# Fitting a minibinder to a CULT domain

Let's begin with a tyrosine on one of the target's loops, with side chains from distant parts of the binder's sequence gathered around it. Our target is a CULT domain-containing protein from Aspidochirotida, and our design is a 93-residue minibinder.

Here is the target: MTSHAFHFIILPEHLLCRNCGHEVAKASDLISVPSHHAIYQRNETIMGVEDVLIQYFRNPAGMHFELITTSSAVVDTSSKAYPADTWFDNFTWKMVKCRRCYVHLGWCYEPGENLKAKCRDCEDTNRAITERLRFYGLILDKIIHQEYADSLVMSPKFYGG

And here is the starting binder: VKEVTIKKKYDSDAVTAPLEVPAKDFDVDDPDARYVLWAEYDTKDDDDVAPLPAHPEPGKIKDGKLTIQVFTKKLKGKDVDITVFAKDLDEDD

Modelled complex:
Amino acid sequence: MTSHAFHFIILPEHLLCRNCGHEVAKASDLISVPSHHAIYQRNETIMGVEDVLIQYFRNPAGMHFELITTSSAVVDTSSKAYPADTWFDNFTWKMVKCRRCYVHLGWCYEPGENLKAKCRDCEDTNRAITERLRFYGLILDKIIHQEYADSLVMSPKFYGG
Amino acid sequence: VKEVTIKKKYDSDAVTAPLEVPAKDFDVDDPDARYVLWAEYDTKDDDDVAPLPAHPEPGKIKDGKLTIQVFTKKLKGKDVDITVFAKDLDEDD
């Protein structure tokens, strides 16, 4: 029983860790990075952003993940990078975790050597190329928390504003 | 964040295997705390071996242990050092 959710708290701007509520990304950072490895793809409206690409993947152990992709994320990226079994050709992956609670949130994708060599228009250092091409695959059911959006739509207390 | 490194050799075609680590080896003992676990592998022969992600849900100490699944499909017959990390969910860094 709280009125603060009715003071125009805008959940569509931020994607949050489902476990602890820590900010992970902005809705404005959502991008589409289609992959031929996706088992299924669909579009949804997420936090007010239309046509968000959601992609299903299966890892080598048979675990399934729905991913959204962002150009930026506030996550722990201290894990090792691996080229094996990547879902995005020519990208390595690092496991990413929530900076507050450390639950697994997805992967950080950075260009591998082949892709960096093909980037003629990016006559920058390898670091600059990596920063420009880096993106994040975030696990949808670990990032998006729908409860605030639903509660905001149905509240009669907003009228007093 | 706490860590423990465990030397293993797997002799199985299984895709995964549980790895139980005594909680005392992490120097943790709070039975009500939830811990998130993840792992990194170090093999001398194959740097393509990637770990599985951490458990989807943080877990409590059970029977004095914390458990993580190891992706063993490419580890048969190899000596591997597995470093398991544990973070108390309620602690800030």

That tyrosine is Tyr102, and at the outset it meets the binder's Val1, Val36, Trp38, Lys87 and Asp93. Elsewhere, binder Ala50 and Pro51 lie against target Tyr82. We compare each variant with the baseline, meaning the best design so far. Every structure and effect I describe comes from a predictive model, and real binding may differ.

## 1. Histidine 55 to aspartate

Changing histidine 55 to aspartate is predicted to be neutral for binding. Neither side chain makes lasting contact with the target from this loop position, which may be why the new charge goes unnoticed. We keep histidine.

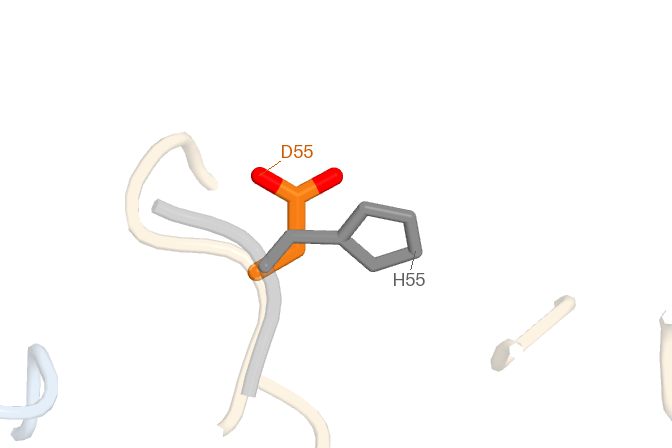
Histidine 55 to aspartate, with the old side chain gray and the new one orange; target residues are blue in close-ups, though none is near enough to appear here. Here and below, any dashes link polar atoms that lie close in one sampled model; the text follows the consensus of the predictions, so the two can differ.

## 2. Proline 53 to alanine

Taken alone, proline 53 to alanine gives a variant expected to bind about as tightly as the baseline. This loop proline grazes target Asn59, Met95 and His104, while alanine grazes Met95, His104 and Trp107. Binder Tyr41 gains a backbone hydrogen bond to target Lys80, without evident benefit. Proline stays.

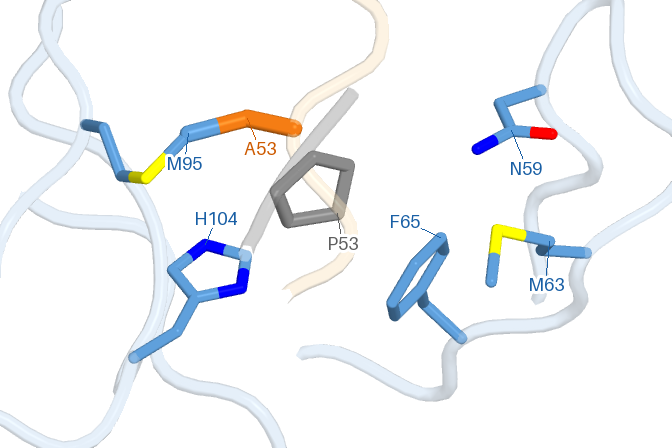
Proline 53 to alanine, with target Asn59, Met63, Phe65, Met95 and His104.

## 3. Leucine 89 to isoleucine

Carrying leucine 89 to isoleucine, the binder is predicted to attach more firmly. Leucine, in a loop, rests against target Cys101, whereas isoleucine brushes both Cys101 and Asn19. Branching nearer the backbone may suit this spot, though such light contacts don't really explain the gain. This becomes our baseline.

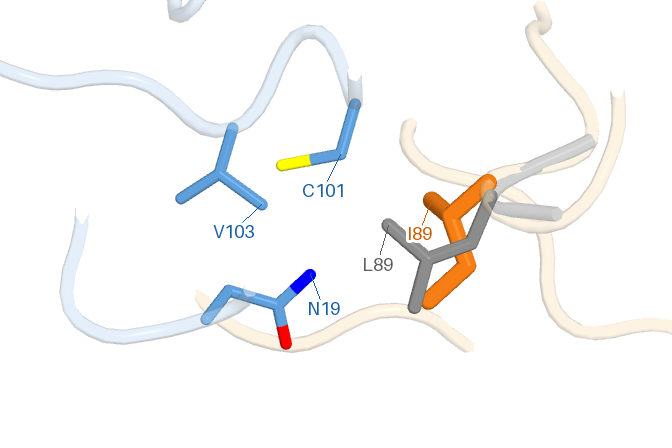
Leucine 89 to isoleucine, beside target Asn19, Cys101 and Val103.

## 4. Substitutions at 38, 47 and 50

Changing tryptophan 38 to tyrosine, aspartate 47 to asparagine and alanine 50 to lysine is predicted to hurt binding badly. In the baseline, strand residue Trp38 lies against target Lys97, Ala50 meets target Tyr82 and Trp93, and Asp47 has no regular partner. The variant cannot be placed reliably, so the smaller ring and the long, charged lysine are only suspects. We discard it.

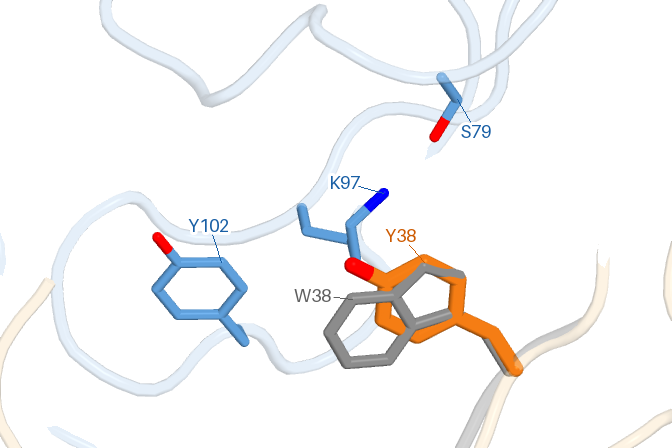
Tryptophan 38 to tyrosine, overlaid on the earlier pose, with target Ser79, Lys97 and Tyr102.

## 5. Leucine 52 to alanine

On its own, leucine 52 to alanine is expected to leave binding weaker than the baseline's. The loop leucine presses against target Ala61, while alanine only skims target Trp93 and Met95. A methyl group probably buries too little surface here, so we retain leucine.

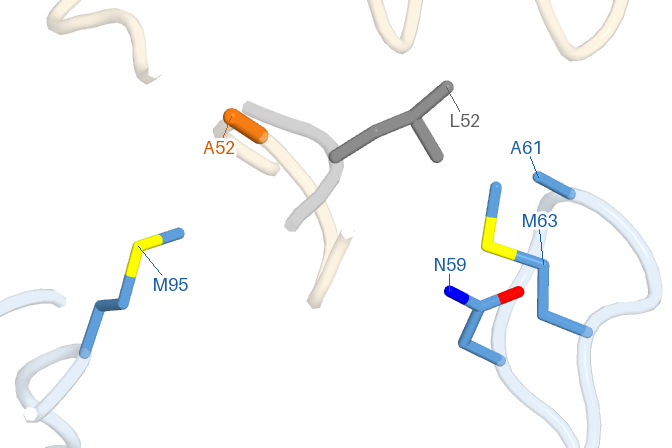
Leucine 52 to alanine, with target Asn59, Ala61, Met63 and Met95.

## 6. Substitutions at 48, 52 and 74

With aspartate 48 to glutamate, leucine 52 to asparagine and lysine 74 to methionine, the binder is predicted to attach far less firmly. Of these loop residues, Asp48 has no stable contact, Leu52 meets target Ala61, and Lys74 just reaches target Asp85. No trustworthy arrangement emerges afterward. Making position 52 polar could contribute, but we can't separate the substitutions, and we keep none.

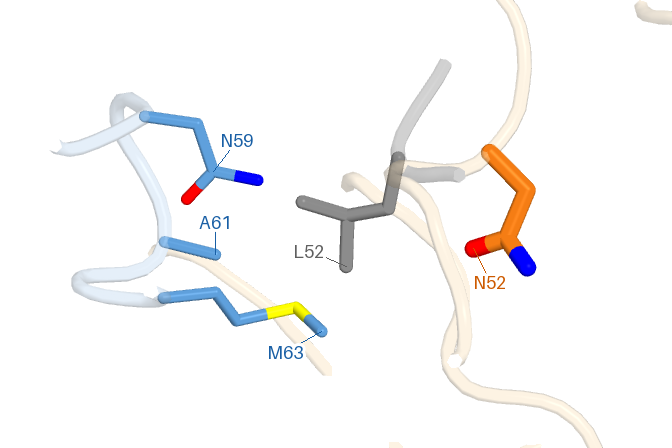
Leucine 52 to asparagine, near target Asn59, Ala61 and Met63.

## 7. Substitutions at 51, 56 and 89

Changing proline 51 to alanine, proline 56 to isoleucine and isoleucine 89 to leucine sharply weakens predicted binding. Beforehand, Pro51 sits against target Tyr82 and Trp93, Pro56 has no consistent partner, and Ile89 brushes target Asn19 and Cys101. The new complex is too uncertain to interpret. Losing the prolines may loosen the loop, and we have also undone an earlier gain. The baseline stands.

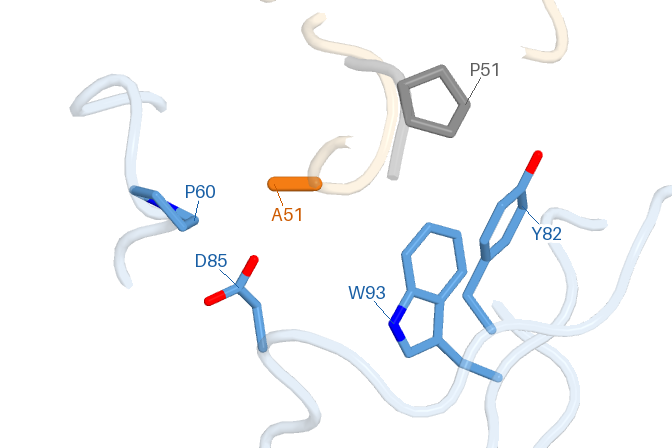
Proline 51 to alanine, overlaid on the earlier pose, with target Pro60, Tyr82, Asp85 and Trp93.

## 8. Substitutions at 1, 41 and 51

Taken together, valine 1 to alanine, tyrosine 41 to tryptophan and proline 51 to alanine give a variant expected to bind less tightly. Position 1 lets go of target Tyr102, and position 51 trades target Tyr82 and Trp93 for a faint touch on Asp85. Strand position 41 now grazes target Tyr82 as well as Lys80, and binder His55 meets target Met63. The lost aromatic contacts plausibly outweigh these additions, and we drop the variant.

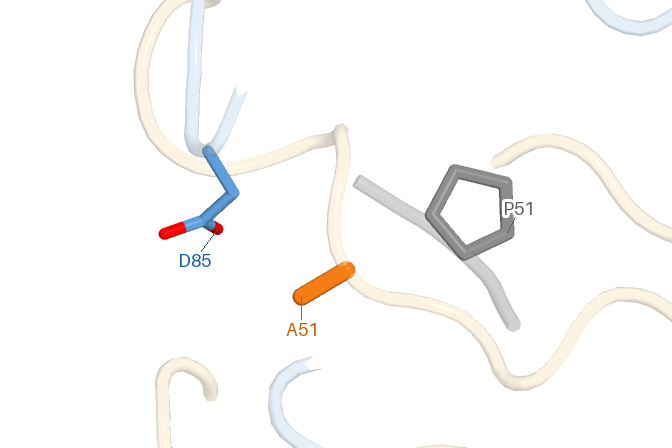
Proline 51 to alanine near target Asp85, with the old binder overlaid on the new pose.

## 9. Substitutions at 47, 52 and 89

Carrying aspartate 47 to lysine, leucine 52 to proline and isoleucine 89 to leucine, the binder is predicted to hold less firmly. Position 47 remains unengaged, and position 52 gives up target Ala61 for a brush with Met95. Leu89 settles back against target Cys101, but we already saw it fare worse than isoleucine. Either of those last two substitutions could be responsible, and nothing carries forward.

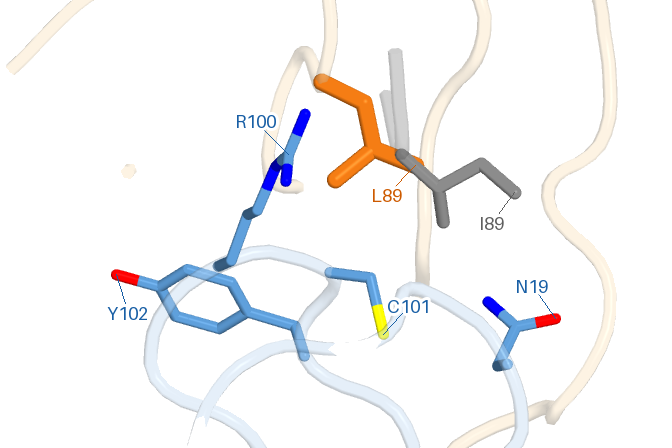
Isoleucine 89 to leucine, with target Asn19, Arg100, Cys101 and Tyr102.

## 10. Aspartate 47 to serine

The aspartate 47 to serine substitution is computed to be neutral for binding. Neither residue engages the target consistently, which suggests that this loop charge is dispensable here. The baseline keeps its aspartate.

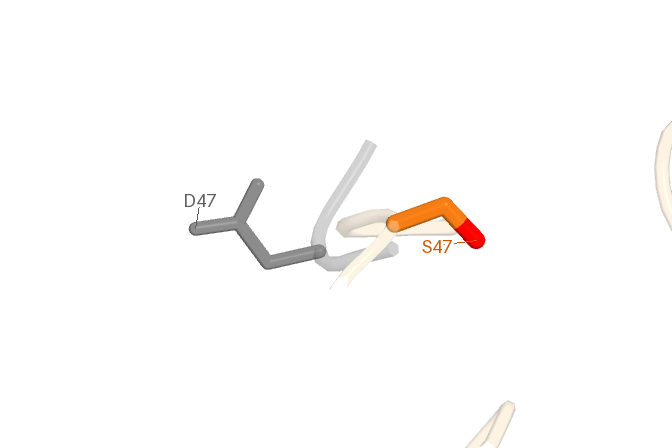
Aspartate 47 to serine, with the old binder overlaid on the new pose and no target residue close enough to draw.

## 11. Alanine 54 to serine

By itself, alanine 54 to serine is expected to leave binding about as tight as before. A slight contact with target Met95 gives way to a backbone hydrogen bond with target His104. Such a bond often just replaces one to water, which may explain the even trade. We stay with alanine.

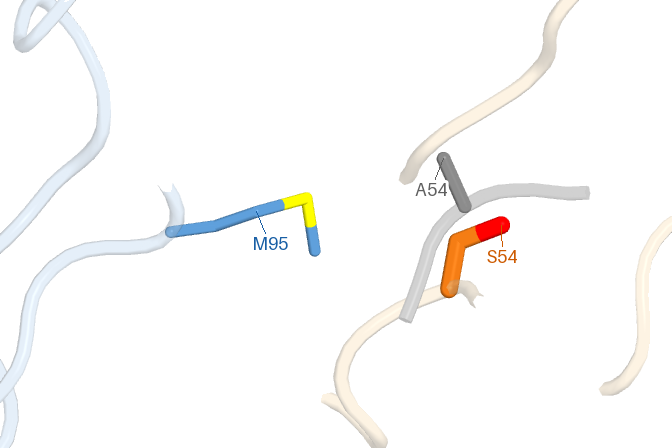
Alanine 54 to serine, beside target Met95.

## 12. Proline 51 to valine

With proline 51 changed to valine, the binder is predicted to attach less firmly. Proline nestles against target Tyr82 and Trp93, while valine only skims Trp93 and Asp85. Valine is also nonpolar, so I infer that the ring matters, by fitting aromatic faces or by stiffening the loop. We keep proline.

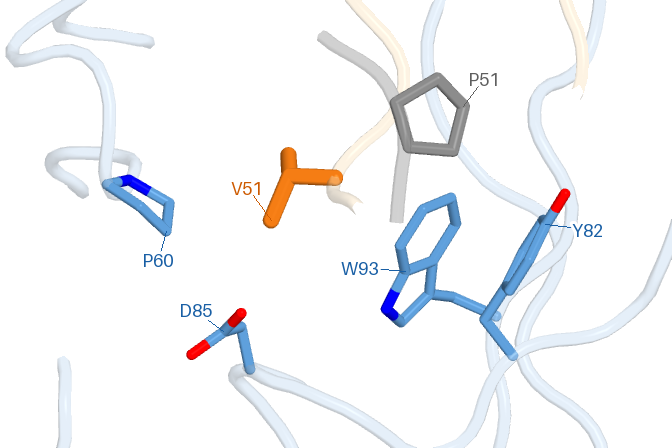
Proline 51 to valine, with target Pro60, Tyr82, Asp85 and Trp93.

## 13. Substitutions at 38, 71 and 89

Changing tryptophan 38 to aspartate, phenylalanine 71 to valine and isoleucine 89 to threonine does great harm to modelled binding. The strand residues Trp38 and Phe71 normally cover target Lys97 and Pro60, respectively, and Ile89 grazes target Asn19 and Cys101. Each substitution removes nonpolar surface, a plausible cause, but we have no dependable structure to check. We set the variant aside.

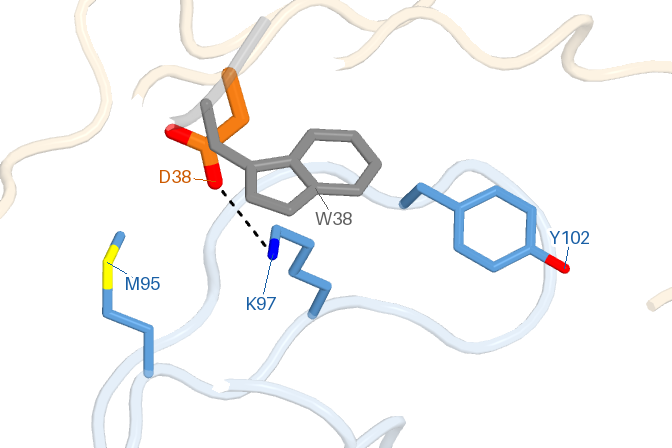
Tryptophan 38 to aspartate, with target Met95, Lys97 and Tyr102.

## 14. Alanine 50 to valine

Taken alone, alanine 50 to valine is expected to loosen binding. Alanine fits against both Tyr82 and Trp93 of the target, but valine keeps only Tyr82. Binder Glu40 picks up target Lys80, apparently without making up the difference. A branched side chain may be too bulky here, and alanine remains.

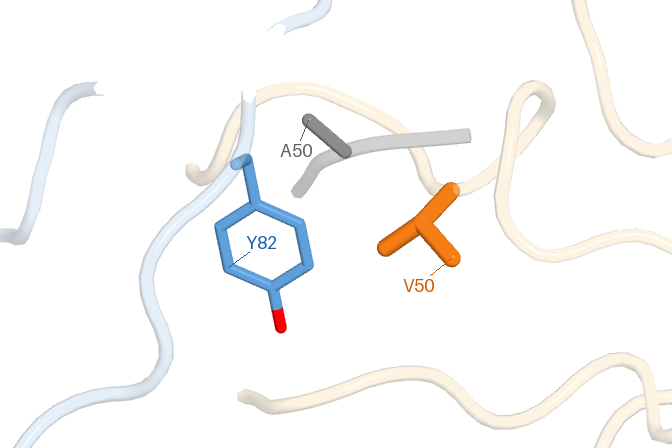
Alanine 50 to valine beside target Tyr82, with the old binder overlaid on the new pose.

## 15. Proline 53 to leucine

Carrying proline 53 to leucine, the binder is predicted to attach much more firmly. In this baseline, proline only brushes target Asn59, Phe65, Met95 and Trp107. Leucine makes solid contact with target Asn59, Pro60 and Trp93, while binder Leu52 gains target Met95 and binder His55 gains target Lys97. Remember that alanine made little difference here, so the benefit probably comes from leucine's nonpolar reach more than from removing proline. We adopt this as the baseline.

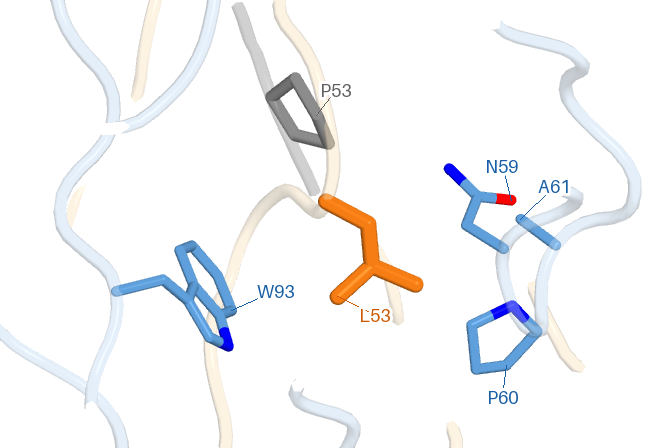
Proline 53 to leucine among target Asn59, Pro60, Ala61 and Trp93, with the old binder overlaid on the new pose.

## 16. Glutamate 57 to glutamine

The glutamate 57 to glutamine substitution is predicted to hurt binding severely. This loop glutamate forms a salt bridge with target Lys142, and with glutamine the binder's placement becomes uncertain. Since the two side chains are nearly the same shape, the missing charge is the likely cause. Glutamate stays.

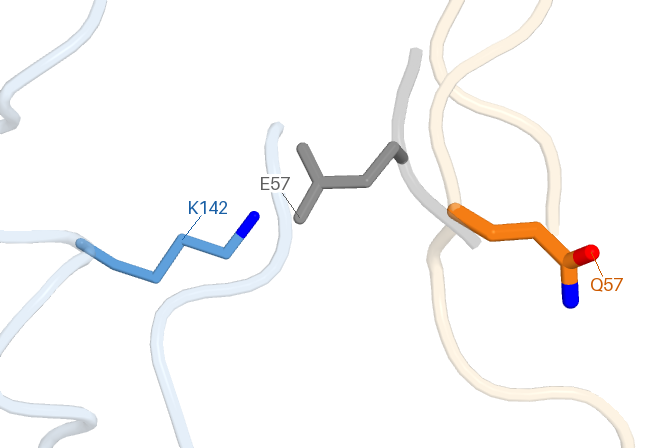
Glutamate 57 to glutamine, overlaid on the earlier pose, with target Lys142.

## 17. Substitutions at 1, 34 and 50

Together, valine 1 to tyrosine, arginine 34 to tyrosine and alanine 50 to tryptophan give a variant expected to bind far less tightly. Position 1 still meets target Tyr102, and position 50 adds target Ala84 to Tyr82 and Trp93, but loop position 34 loses its hydrogen bond to target Asn19. That loss may matter, as may crowding by the larger rings. We keep none of them.

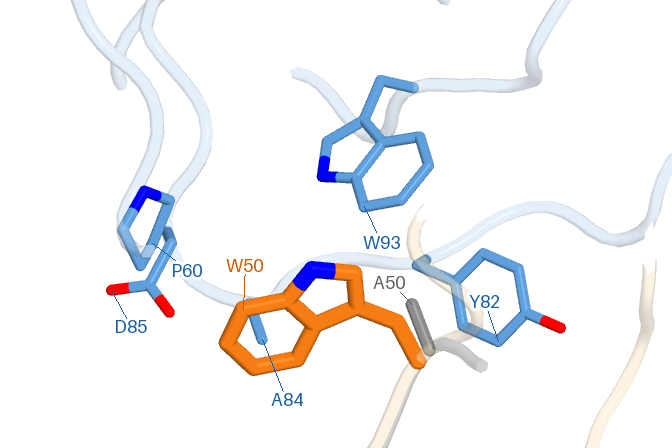
Alanine 50 to tryptophan, with target Pro60, Tyr82, Ala84, Asp85 and Trp93.

## 18. Substitutions at 54, 55 and 86

With alanine 54 to leucine, histidine 55 to aspartate and alanine 86 to valine, the binder is predicted to attach more firmly. Position 54 exchanges close contact with target Met63 and Phe65 for light touches on Asn59, Ala61 and Met63. His55 lies against target Met95, Lys97 and His104, with a backbone hydrogen bond to the last, whereas Asp55 merely grazes His104. Strand position 86 has no lasting contact either way.

The whole binder also shifts. Its Leu52 leaves target Met95 and its Leu53 leaves target Asn59 and Pro60, but its Val36 and Trp38 close on target His104, to which Leu37 makes a backbone hydrogen bond. This new seating may explain the gain, though no single substitution can claim it. All three carry forward.

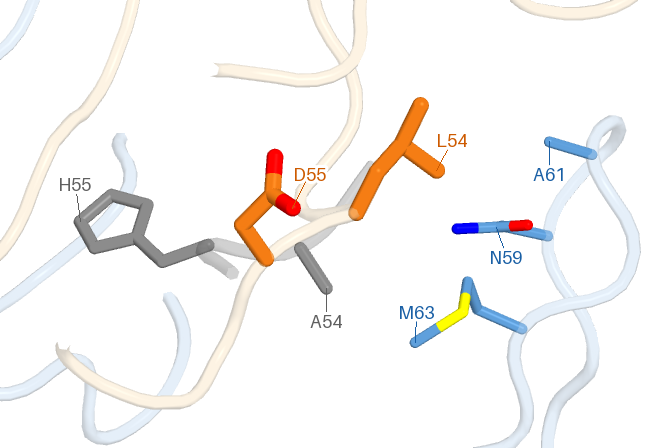
Alanine 54 to leucine and histidine 55 to aspartate, with target Asn59, Ala61 and Met63 and the old binder overlaid on the new pose.

## What this target wants

That variant is our best overall, predicted to bind far better than the start, and its interface is modelled with confidence. It carries the new residues Leu53, Leu54, Asp55, Val86 and Ile89.

Here is its sequence: VKEVTIKKKYDSDAVTAPLEVPAKDFDVDDPDARYVLWAEYDTKDDDDVAPLLLDPEPGKIKDGKLTIQVFTKKLKGKDVDITVFVKDIDEDD

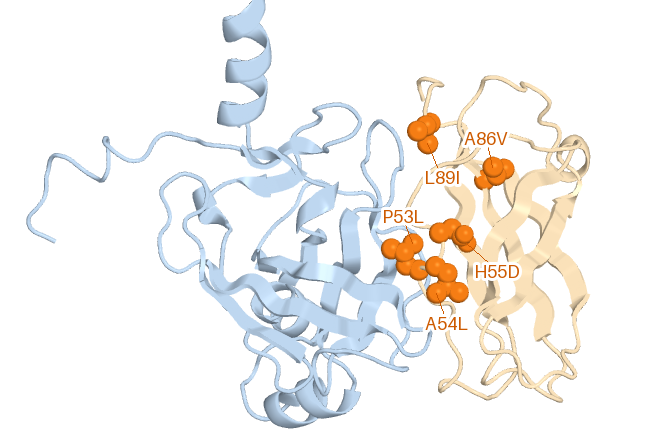
The whole final complex, with the target pale blue, the binder pale orange and side chains that differ from the start as orange spheres.

So what do the predictions favor? The clearest preferences lie in one binder loop. They favor a small alanine at 50 and a proline at 51, by the target's Tyr82 and Trp93. They favor leucines at 52 and 53, the first ending up against target Asn59 and Pro60, the second among target Phe65, Met95, His104 and Trp107. At 57 they favor a negative charge facing target Lys142. Beyond that loop, isoleucine is preferred to leucine at 89, beside target Cys101 and Val103.

The binder's Val1, Val36, Trp38 and Lys87 surround target Tyr102, its Phe71 covers target Pro60 and Ala61, and its Arg34 hydrogen-bonds to target Asn19. These look worth preserving, although none is tested alone.

What the predictions warn against is adding bulk at 50, replacing the ring at 51, shortening the side chain at 52 or 53, and neutralizing the charge at 57.